Our target is a DUF3426 domain-containing protein from the bacterial candidate phyla, and the sequence here may be just one domain of it.

Target sequence: MTVEMKTLRAVAALAAAVTLAPLPARAQAPPAPARYAPLIHGWESHFTVTTPEVFERRGRPWLAGHVTNQHGFTAMRVRLLVDALDDSGRVLAQRVSWLGSPVPPGARVYFEIPAPEAAARYRVAVFAFDWLQTASIEAP

The site is a set of strands and loops displaying tryptophans and arginines, together with a largely hydrophobic stretch near the N-terminus. We approach it with a 70-residue minibinder.

Starting binder: SLDDEIEIIVRTPNGLVFYLTPRQFARFMRRLQRFKRRAARKGYDADEYKYHYNQFLGPMYDEIQRMNQQ

Co-folded model of the target and the binder:
């Protein structure tokens, strides 16, 4: 962490990436209602989230993956929704986690987040975000 | 007041940049110290620390952004 008492210029970063996300597993029977659902309709058209890889840390399951922003604005305040699924695709448990970094246009951001519990499969979605709209003008 | 004339800039390793009044900075530092003490008590390794640090930073950034829009 760096703390400064100086005038600071905001610096924008750039990146480029193109990735196709796999489709989430489909539930076969209606489970008990999930507590959470993504808040932003159509988030799938803007983000690609990899199928998470499961690993263990101190006997607890953790998930690793990437989120890619395919839209023209930086995504801010990005939160991820993790569903723990049984073999039938029923949601057993959920967790919302902050990504903790912006995702510039075309950027691919790595994440490691704890699973809500041990399960057969997991699904990671973008729960919520804001587009950073710069005060840009049509100047060169 | 001093809050109207001084801007304190905090750059985090995760890419978030906080623009704080002196009062907001004092509060930020108190909360950060509380987080660090909790992290030490729980014995987080480096990756657990980073995860929980992101859960600390994200909501705080949101709160400060809301304050600064008032």
């Amino acid at each position: 962490m760096t703390v400064e008492m100086k005038t600071l210029r905001a610096v924008a970063a750039l990146a480029a990436a193109v990735t196709l996300a796999p489709l989430p597993a489909r539930a076969q029977a209606p489970p008990a209602p999930a507590r959470y659902a993504p808040l932003i309709h159509g988030w799938e058209s803007h983000f690609t989230v990899t199928t998470p890889e499961v690993f263990e840390r101190r006997g607890r399951p953790w998930l690793a993956g990437h989120v890619t922003n395919q839209h023209g604005f930086t995504a801010m305040r990005v939160r991820l929704l993790v569903d723990a699924l049984d073999d039938s695709g029923r949601v057993l448990a959920q967790r919302v986690s902050w990504l903790g970094s912006p995702v510039p246009p075309g950027a691919r951001v790595y994440f490691e987040i704890p699973a809500p519990e041990a399960a057969a499969r997991y699904r990671v979605a973008v729960f919520a975000f804001d587009w950073l709209q710069t005060a840009s003008i049509e100047a060169p | 007041s001093l809050d109207d004339e001084i801007e304190i800039i905090v750059r985090t390793p995760n890419g978030l940049v906080f623009y704080l009044t002196p009062r907001q900075f004092a509060r930020f530092m108190r909360r950060l110290q509380r987080f660090k003490r909790r992290a030490a008590r729980k014995g987080y390794d480096a990756d657990e620390y980073k995860y929980h640090y992101n859960q600390f930073l994200g909501p705080m950034y949101d709160e400060i952004q809301r304050m600064n829009q008032q």

At first, the binder's second helix makes most of the contacts, running from target Arg57 and Arg58, past Trp62 and Trp98, to Arg77. Every structure and binding effect we discuss comes from computation, not experiment. Each round mutates the parent sequence, meaning the best design so far.

## Round 1: Y53L

We begin with Y53L, in the second helix, where the tyrosine has no stable contact with the target. The variant is predicted to bind better and becomes the parent sequence. Leucine finds no lasting partner either. The binder shifts, and its Asn54 loses a hydrogen bond to the backbone of target Leu99, so the contacts don't explain the gain.

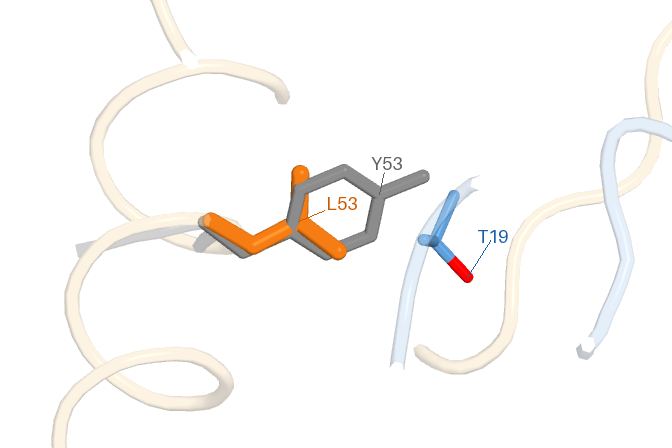
Y53L near target Thr19, with the old side chain in gray, the new one in orange and target residues in blue. Here and below, any dashes link polar atoms that lie close in one sampled model; some don't hold up in repeat predictions, and the text doesn't count them.

## Round 2: D62P

D62P replaces an aspartate that forms salt bridges with target Arg77 and Arg79 and rests against Trp98. Predicted binding is worse. Proline still touches Arg77, but the salt bridges are gone, and the shifted binder loses the contact between its Asn14 and target Gly100. Lost charge pairing is a likely cause, and proline, lacking a backbone NH, may also disturb the helix.

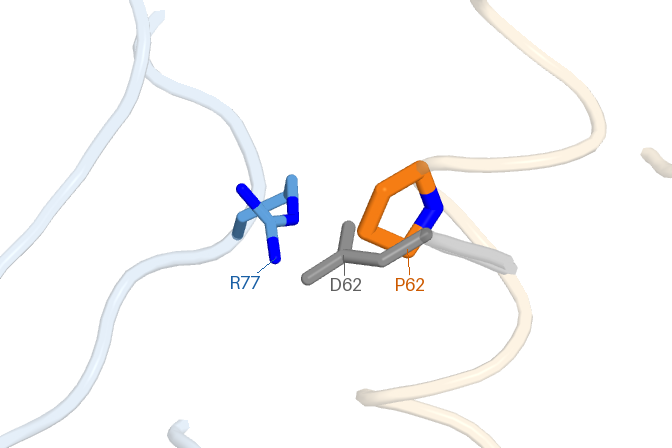
D62P beside target Arg77.

## Round 3: E48Q, N54E, D62S

Now we combine E48Q, N54E and D62S. Glu48 lies against target Arg57 and Trp62 and pairs with Arg58, Asn54 grazes Trp98 and Gly100, and Asp62 pairs with Arg77 and Arg79. This variant is predicted to bind far worse, with no reliable placement on the target. Neutralizing acids that face arginines plausibly hurts, though we cannot separate the mutations.

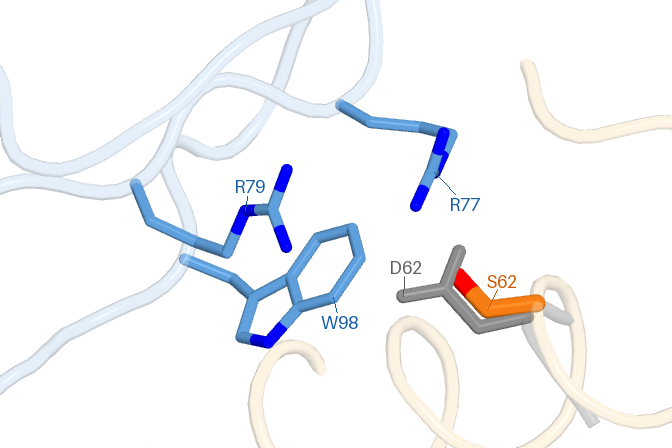
D62S with target Arg77, Arg79 and Trp98, overlaid on the parent's pose.

## Round 4: F28L, K42N, Y51F

Next come F28L, K42N and Y51F. Phe28 and Lys42, in the first helix, have no regular target partners. Tyr51 nestles among target Trp62, Ser97, Ile113 and Pro114, hydrogen-bonding to Ser97. The prediction is for much worse binding, and the complex is too uncertain to interpret. Phenylalanine lacks the hydroxyl for that bond, which makes Y51F a suspect, but the other mutations could affect the binder's fold.

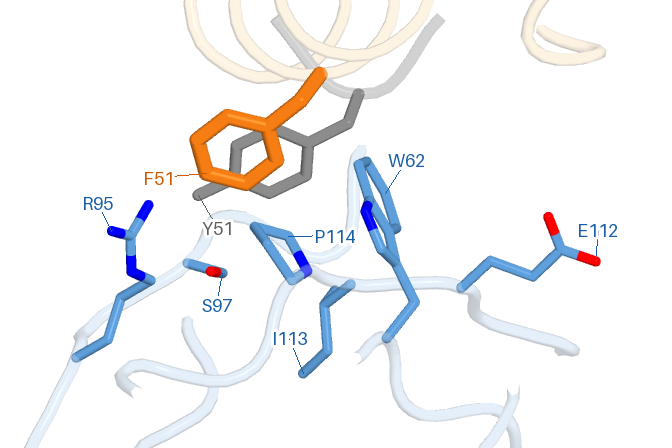
Y51F among target Trp62, Ser97, Ile113 and Pro114.

## Round 5: A40R, D47G, Y49I

Here we make A40R, D47G and Y49I. Ala40 has no lasting target contact, and Tyr49 brushes target Val18 and Leu20. Asp47 forms a salt bridge with target Arg57 but also sits near the like-charged Glu112. Together, the mutations are predicted to bind better, and all three carry forward.

Ile49 now packs against target Leu20, Gly47 only skims the surface, and Arg40 stays unengaged. As the binder shifts, its Asn14 meets target Ser101 and its Asn54 regains the hydrogen bond to Leu99. Closer hydrophobic packing and relief of repulsion could each contribute.

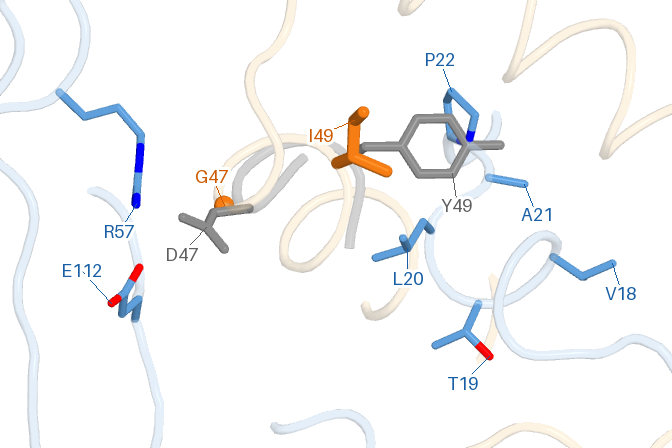
Y49I and D47G with target residues including Leu20, Arg57 and Glu112.

## Round 6: K36L, Y51D, L53F

Consider K36L, Y51D and L53F. Lys36 has no stable partner, Tyr51 occupies its pocket by target Trp62, and Leu53 now lightly touches target Val18 and Leu20. The result is predicted to bind far worse, and no convincing complex emerges. Trading a well-packed ring for a short, charged side chain looks the likeliest cause, although this round alone cannot show that.

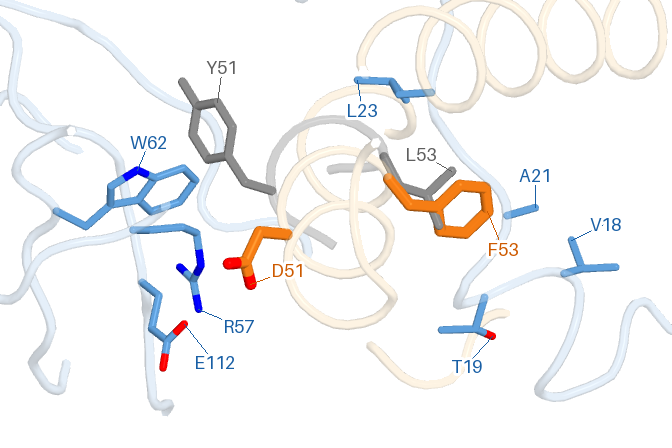
Y51D and L53F overlaid on the parent's pose, with target residues including Val18, Trp62 and Glu112.

## Round 7: I8L, P13I, I49V

The mutations are I8L, P13I and I49V. Ile8, in the first strand, grazes target Ala10, Pro13, in the following loop, grazes Ala16, and Ile49 lies against Leu20. Far worse binding is predicted. The binder takes a different pose, in which none of the new residues holds a contact. Valine may be too short to reach Leu20, or losing proline may loosen the loop.

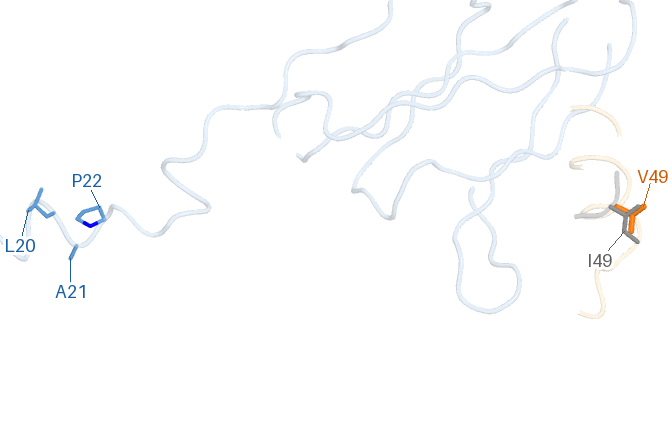
I49V near target Leu20, Ala21 and Pro22.

## Round 8: H52K, G58E, D62E

H52K, G58E and D62E all fall in the second helix. His52 just reaches target Leu23, Gly58 skims Trp98, and Asp62 pairs with Arg77. The combination is predicted to bind much worse, with no dependable pose. D62E preserves the charge, so its extra length, or the new charges beside hydrophobic target residues, may be responsible.

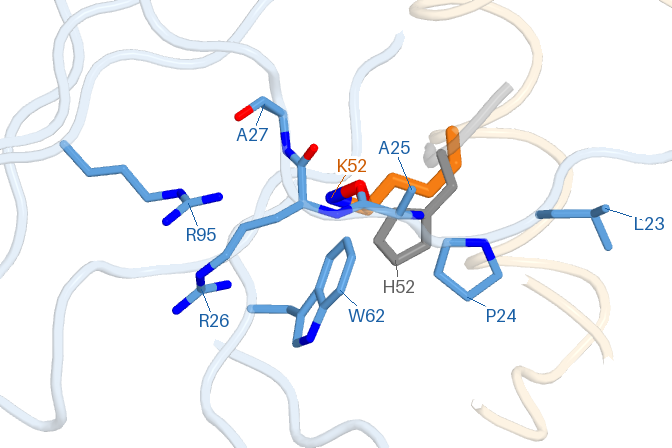
H52K with target residues including Leu23, Trp62 and Arg95.

## Round 9: G15V

G15V changes a glycine in the second strand that lightly touches target Pro102. On its own, it makes predicted binding far worse. Valine gains no stable contact, the binder moves, and its Asn14 loses a hydrogen bond to the backbone of target Gly100. Coming just after a loop, glycine may permit a backbone shape that branched valine resists.

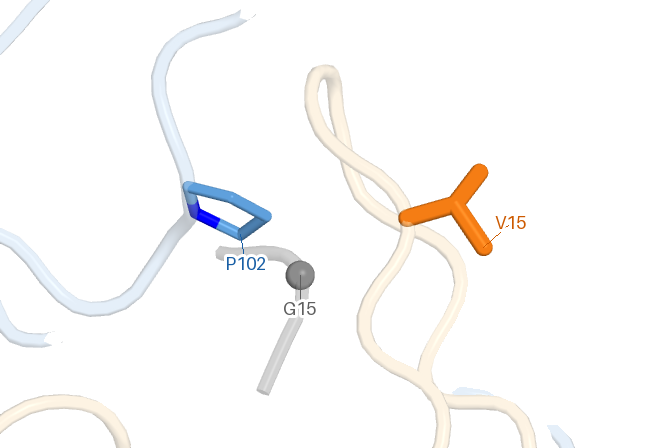
G15V beside target Pro102.

## Round 10: L32K, K36W, L53V

We turn to L32K, K36W and L53V. Leu32, in the first helix, rests on target Leu14, Lys36 has no regular partner, and Leu53 brushes Val18 and Leu20. This design is predicted to bind worse.

In the shifted pose, Lys32 lies along target Val18, Thr19 and Leu20, while Trp36 and Val53 both meet Thr19, the tryptophan hydrogen-bonding to its backbone. New contacts need not mean improvement: placing a charge against this hydrophobic stretch may cost more than they return.

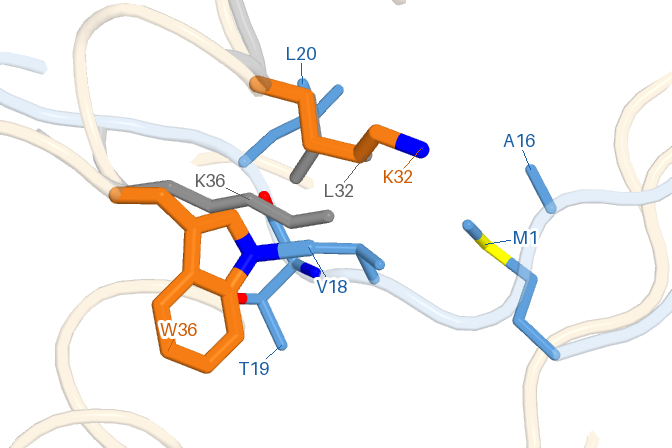
L32K and K36W with target residues including Val18, Thr19 and Leu20.

## Round 11: K36L, L53F, P59A

Now take K36L, L53F and P59A. Lys36 lacks a stable contact, Leu53 grazes target Val18 and Leu20, and Pro59 leans on Trp98. The variant is predicted to bind better, so it becomes the parent sequence.

The new residues touch only lightly: Leu36 at target Thr19, Phe53 at Leu20 and Ala21, and Ala59 at Trp98. But the binder resettles, bringing its Leu16 against target Arg77 and Trp98, and its Tyr61 against Arg77. Its Asn14 and Asn54 give up their hydrogen bonds to the target backbone, and Asn14 leaves Ser101. Removing proline may relax the helix, though no mutation can be credited individually.

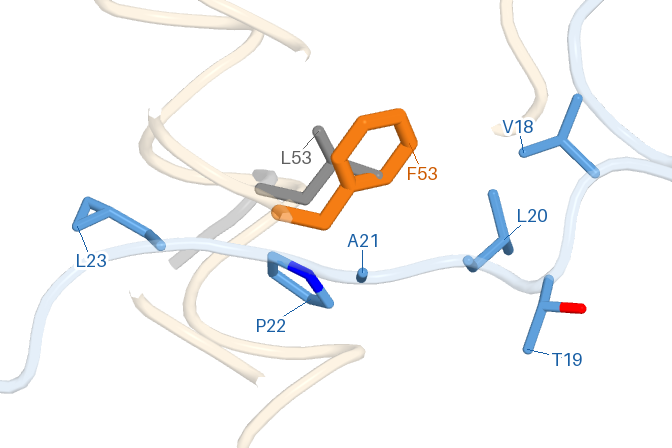
L53F beside the target stretch from Val18 to Leu23.

## Round 12: H52L, N54L, F56D

Next are H52L, N54L and F56D. His52 brushes target Pro22, Asn54 sits against Gly100, and Phe56 against Leu23. Binding is predicted to be far worse. Leu54 keeps the Gly100 contact, but Leu52 and Asp56 hold none. The binder shifts, losing its Glu7 salt bridge to target Arg9, its Ile9 backbone bond to Ala10, and its Ile49 packing on Leu20. Aspartate is a poor partner for leucine, so F56D may be the main problem.

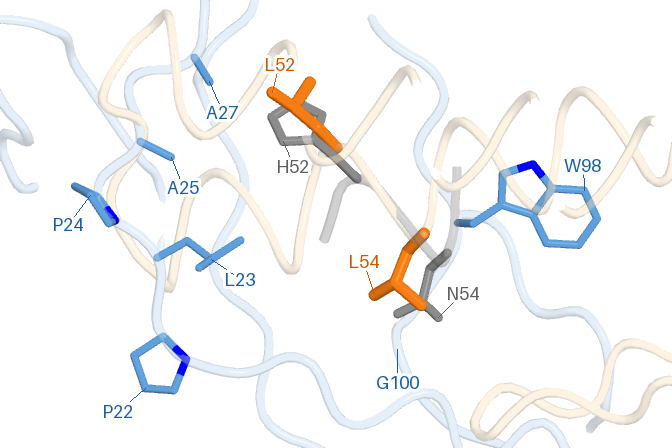
H52L and N54L with target residues including Pro22, Leu23 and Gly100.

## Round 13: Y51D

Y51D alone replaces the tyrosine that contacts target Trp62, Ile113 and Pro114 and hydrogen-bonds to Ser97. It is predicted to bind far worse, leaving no credible pose. Aspartate probably cannot fill the pocket, and it brings a negative charge near target Glu112. This mutation could therefore account for round 6, whose other mutations are now in the parent sequence.

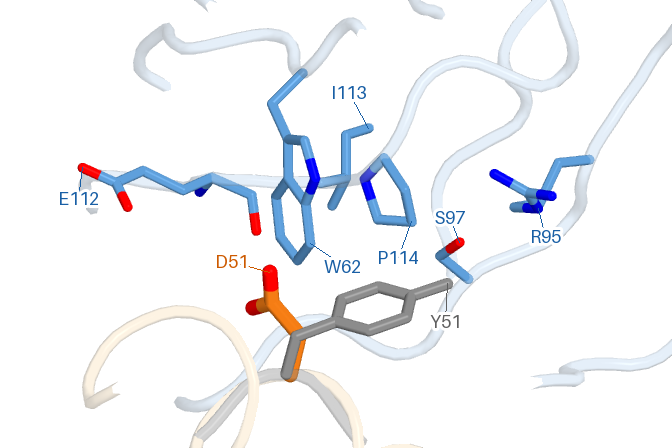
Y51D overlaid on the parent's pose, with target residues including Trp62, Ser97 and Glu112.

## Round 14: F35L, Y51W, G58V

Here we have F35L, Y51W and G58V. Phe35 rests on target Ala21, Tyr51 fills its pocket, and Gly58 skims Trp98. Again, much worse binding is predicted.

Trp51 keeps the tyrosine's partners, including the hydrogen bond to target Ser97, and Val58 packs on Trp98, but Leu35 loses contact. The shifted binder gains a contact from its Tyr44 to target Arg58, while its Ile9, Glu48 and Tyr61 lose contacts with Ala10, Arg58 and Arg77, respectively. Extra bulk at positions 51 and 58 may push the binder out of alignment.

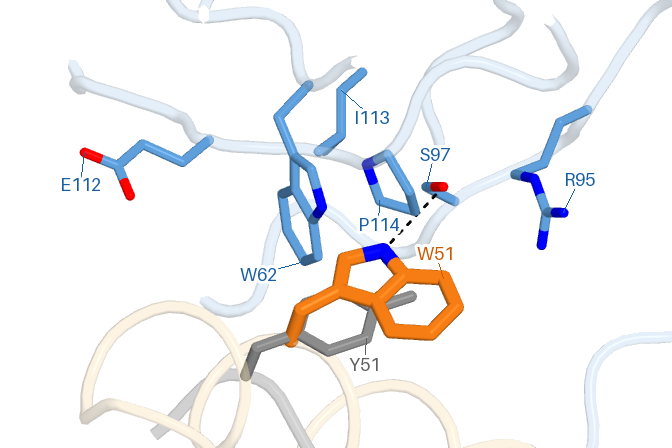
Y51W among target Trp62, Ser97, Ile113 and Pro114.

## Round 15: R31M, F35M, F53L

We now try R31M, F35M and F53L. Arg31 has no lasting target partner, Phe35 lies against target Ala21, and Phe53 brushes Leu20 and Ala21. The variant is predicted to bind worse. The pose moves, and none of the replacements maintains a contact. The phenylalanine rings may suit this hydrophobic stretch better than smaller, flexible chains do.

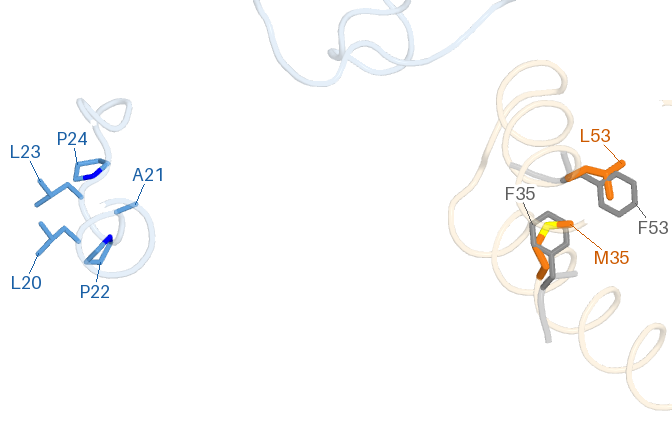
F35M and F53L near the target stretch from Leu20 to Pro24.

## Round 16: G15T

G15T alters the glycine that now grazes target Met76 and Pro102. Predicted binding comes out worse. Threonine does pack against Pro102, but the binder shifts. Like valine, threonine branches close to the backbone, so both results suggest that this position needs glycine's small size or flexibility.

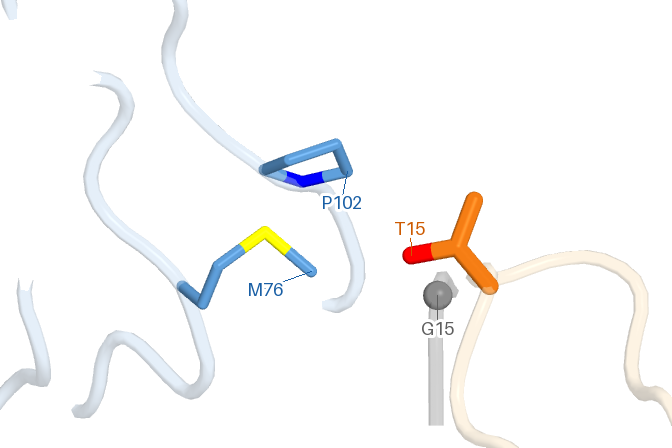
G15T beside target Met76 and Pro102.

## Round 17: L16N, F35Y, F53I

Consider L16N, F35Y and F53I. Leu16 lies against target Arg77 and Trp98, Phe35 against Ala21, and Phe53 lightly touches Leu20 and Ala21. These mutations leave a design predicted to bind worse. In a different pose, Asn16 only grazes target Arg77, Tyr35 has no stable partner, and Ile53 brushes Leu8. Lost hydrophobic packing is a plausible reason, though we cannot say where it matters most.

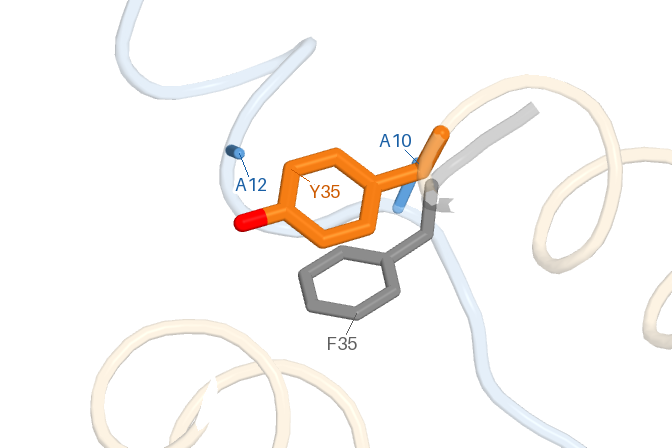
F35Y with target Ala10 and Ala12.

## Round 18: E48F

E48F replaces the glutamate that lies against target Arg57, Arg58 and Trp62 and forms a salt bridge with Arg58. The mutant is predicted to bind far worse, with no trustworthy placement. Phenylalanine cannot pair charges with arginine, and neither can the glutamine of round 3, which suggests that the negative charge matters.

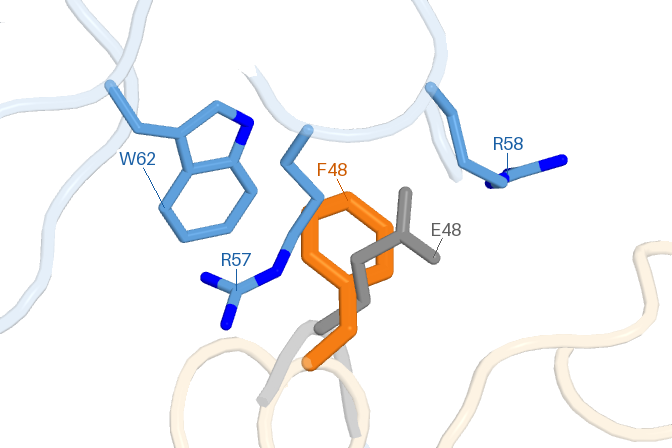
E48F overlaid on the parent's pose, with target Arg57, Arg58 and Trp62.

## The resulting design

The best design comes from round 11. It carries K36L, A40R, D47G, Y49I, Y53F and P59A relative to the start, and is predicted to bind far better, with a confidently modelled interface.

Final binder: SLDDEIEIIVRTPNGLVFYLTPRQFARFMRRLQRFLRRARRKGYDAGEIKYHFNQFLGAMYDEIQRMNQQ

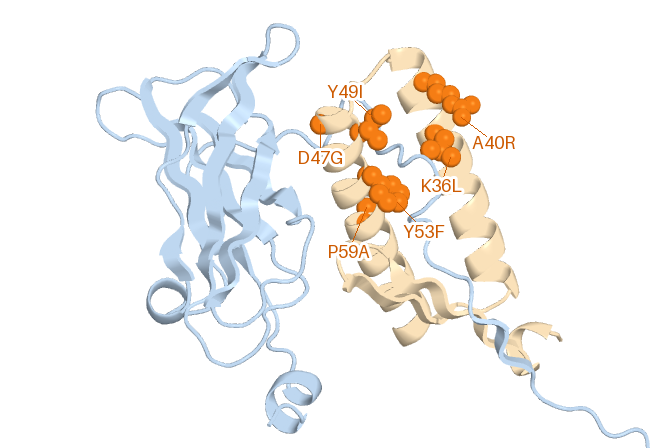
The final complex, with the target in pale blue, the binder in pale orange and side chains that differ from the start as orange spheres.

## What this target wants

The predictions favor tyrosine at binder position 51, packed among target Trp62, Ile113 and Pro114 and hydrogen-bonded to Ser97. They also favor acids facing the target's arginines, especially binder Glu48 at Arg58. In the final model, binder Asp45 likewise pairs with Arg57, and Glu7 with Arg9.

Hydrophobic side chains appear to suit the target's Leu20, Ala21 and Leu23, met by binder Ile49, Phe35 and Phe56, with Phe53 alongside, although the evidence comes from combined mutations. Binder Leu16 and Gln55 cover target Trp98, Tyr61 rests on Arg77, and the first strand makes backbone hydrogen bonds to Ala10 and Ala12.

The predictions argue against aspartate at binder position 51, phenylalanine at 48, proline at 62 and branched residues in place of Gly15. More tentatively, they discourage charges against the hydrophobic stretch and added bulk at position 58, even when such changes create new contacts.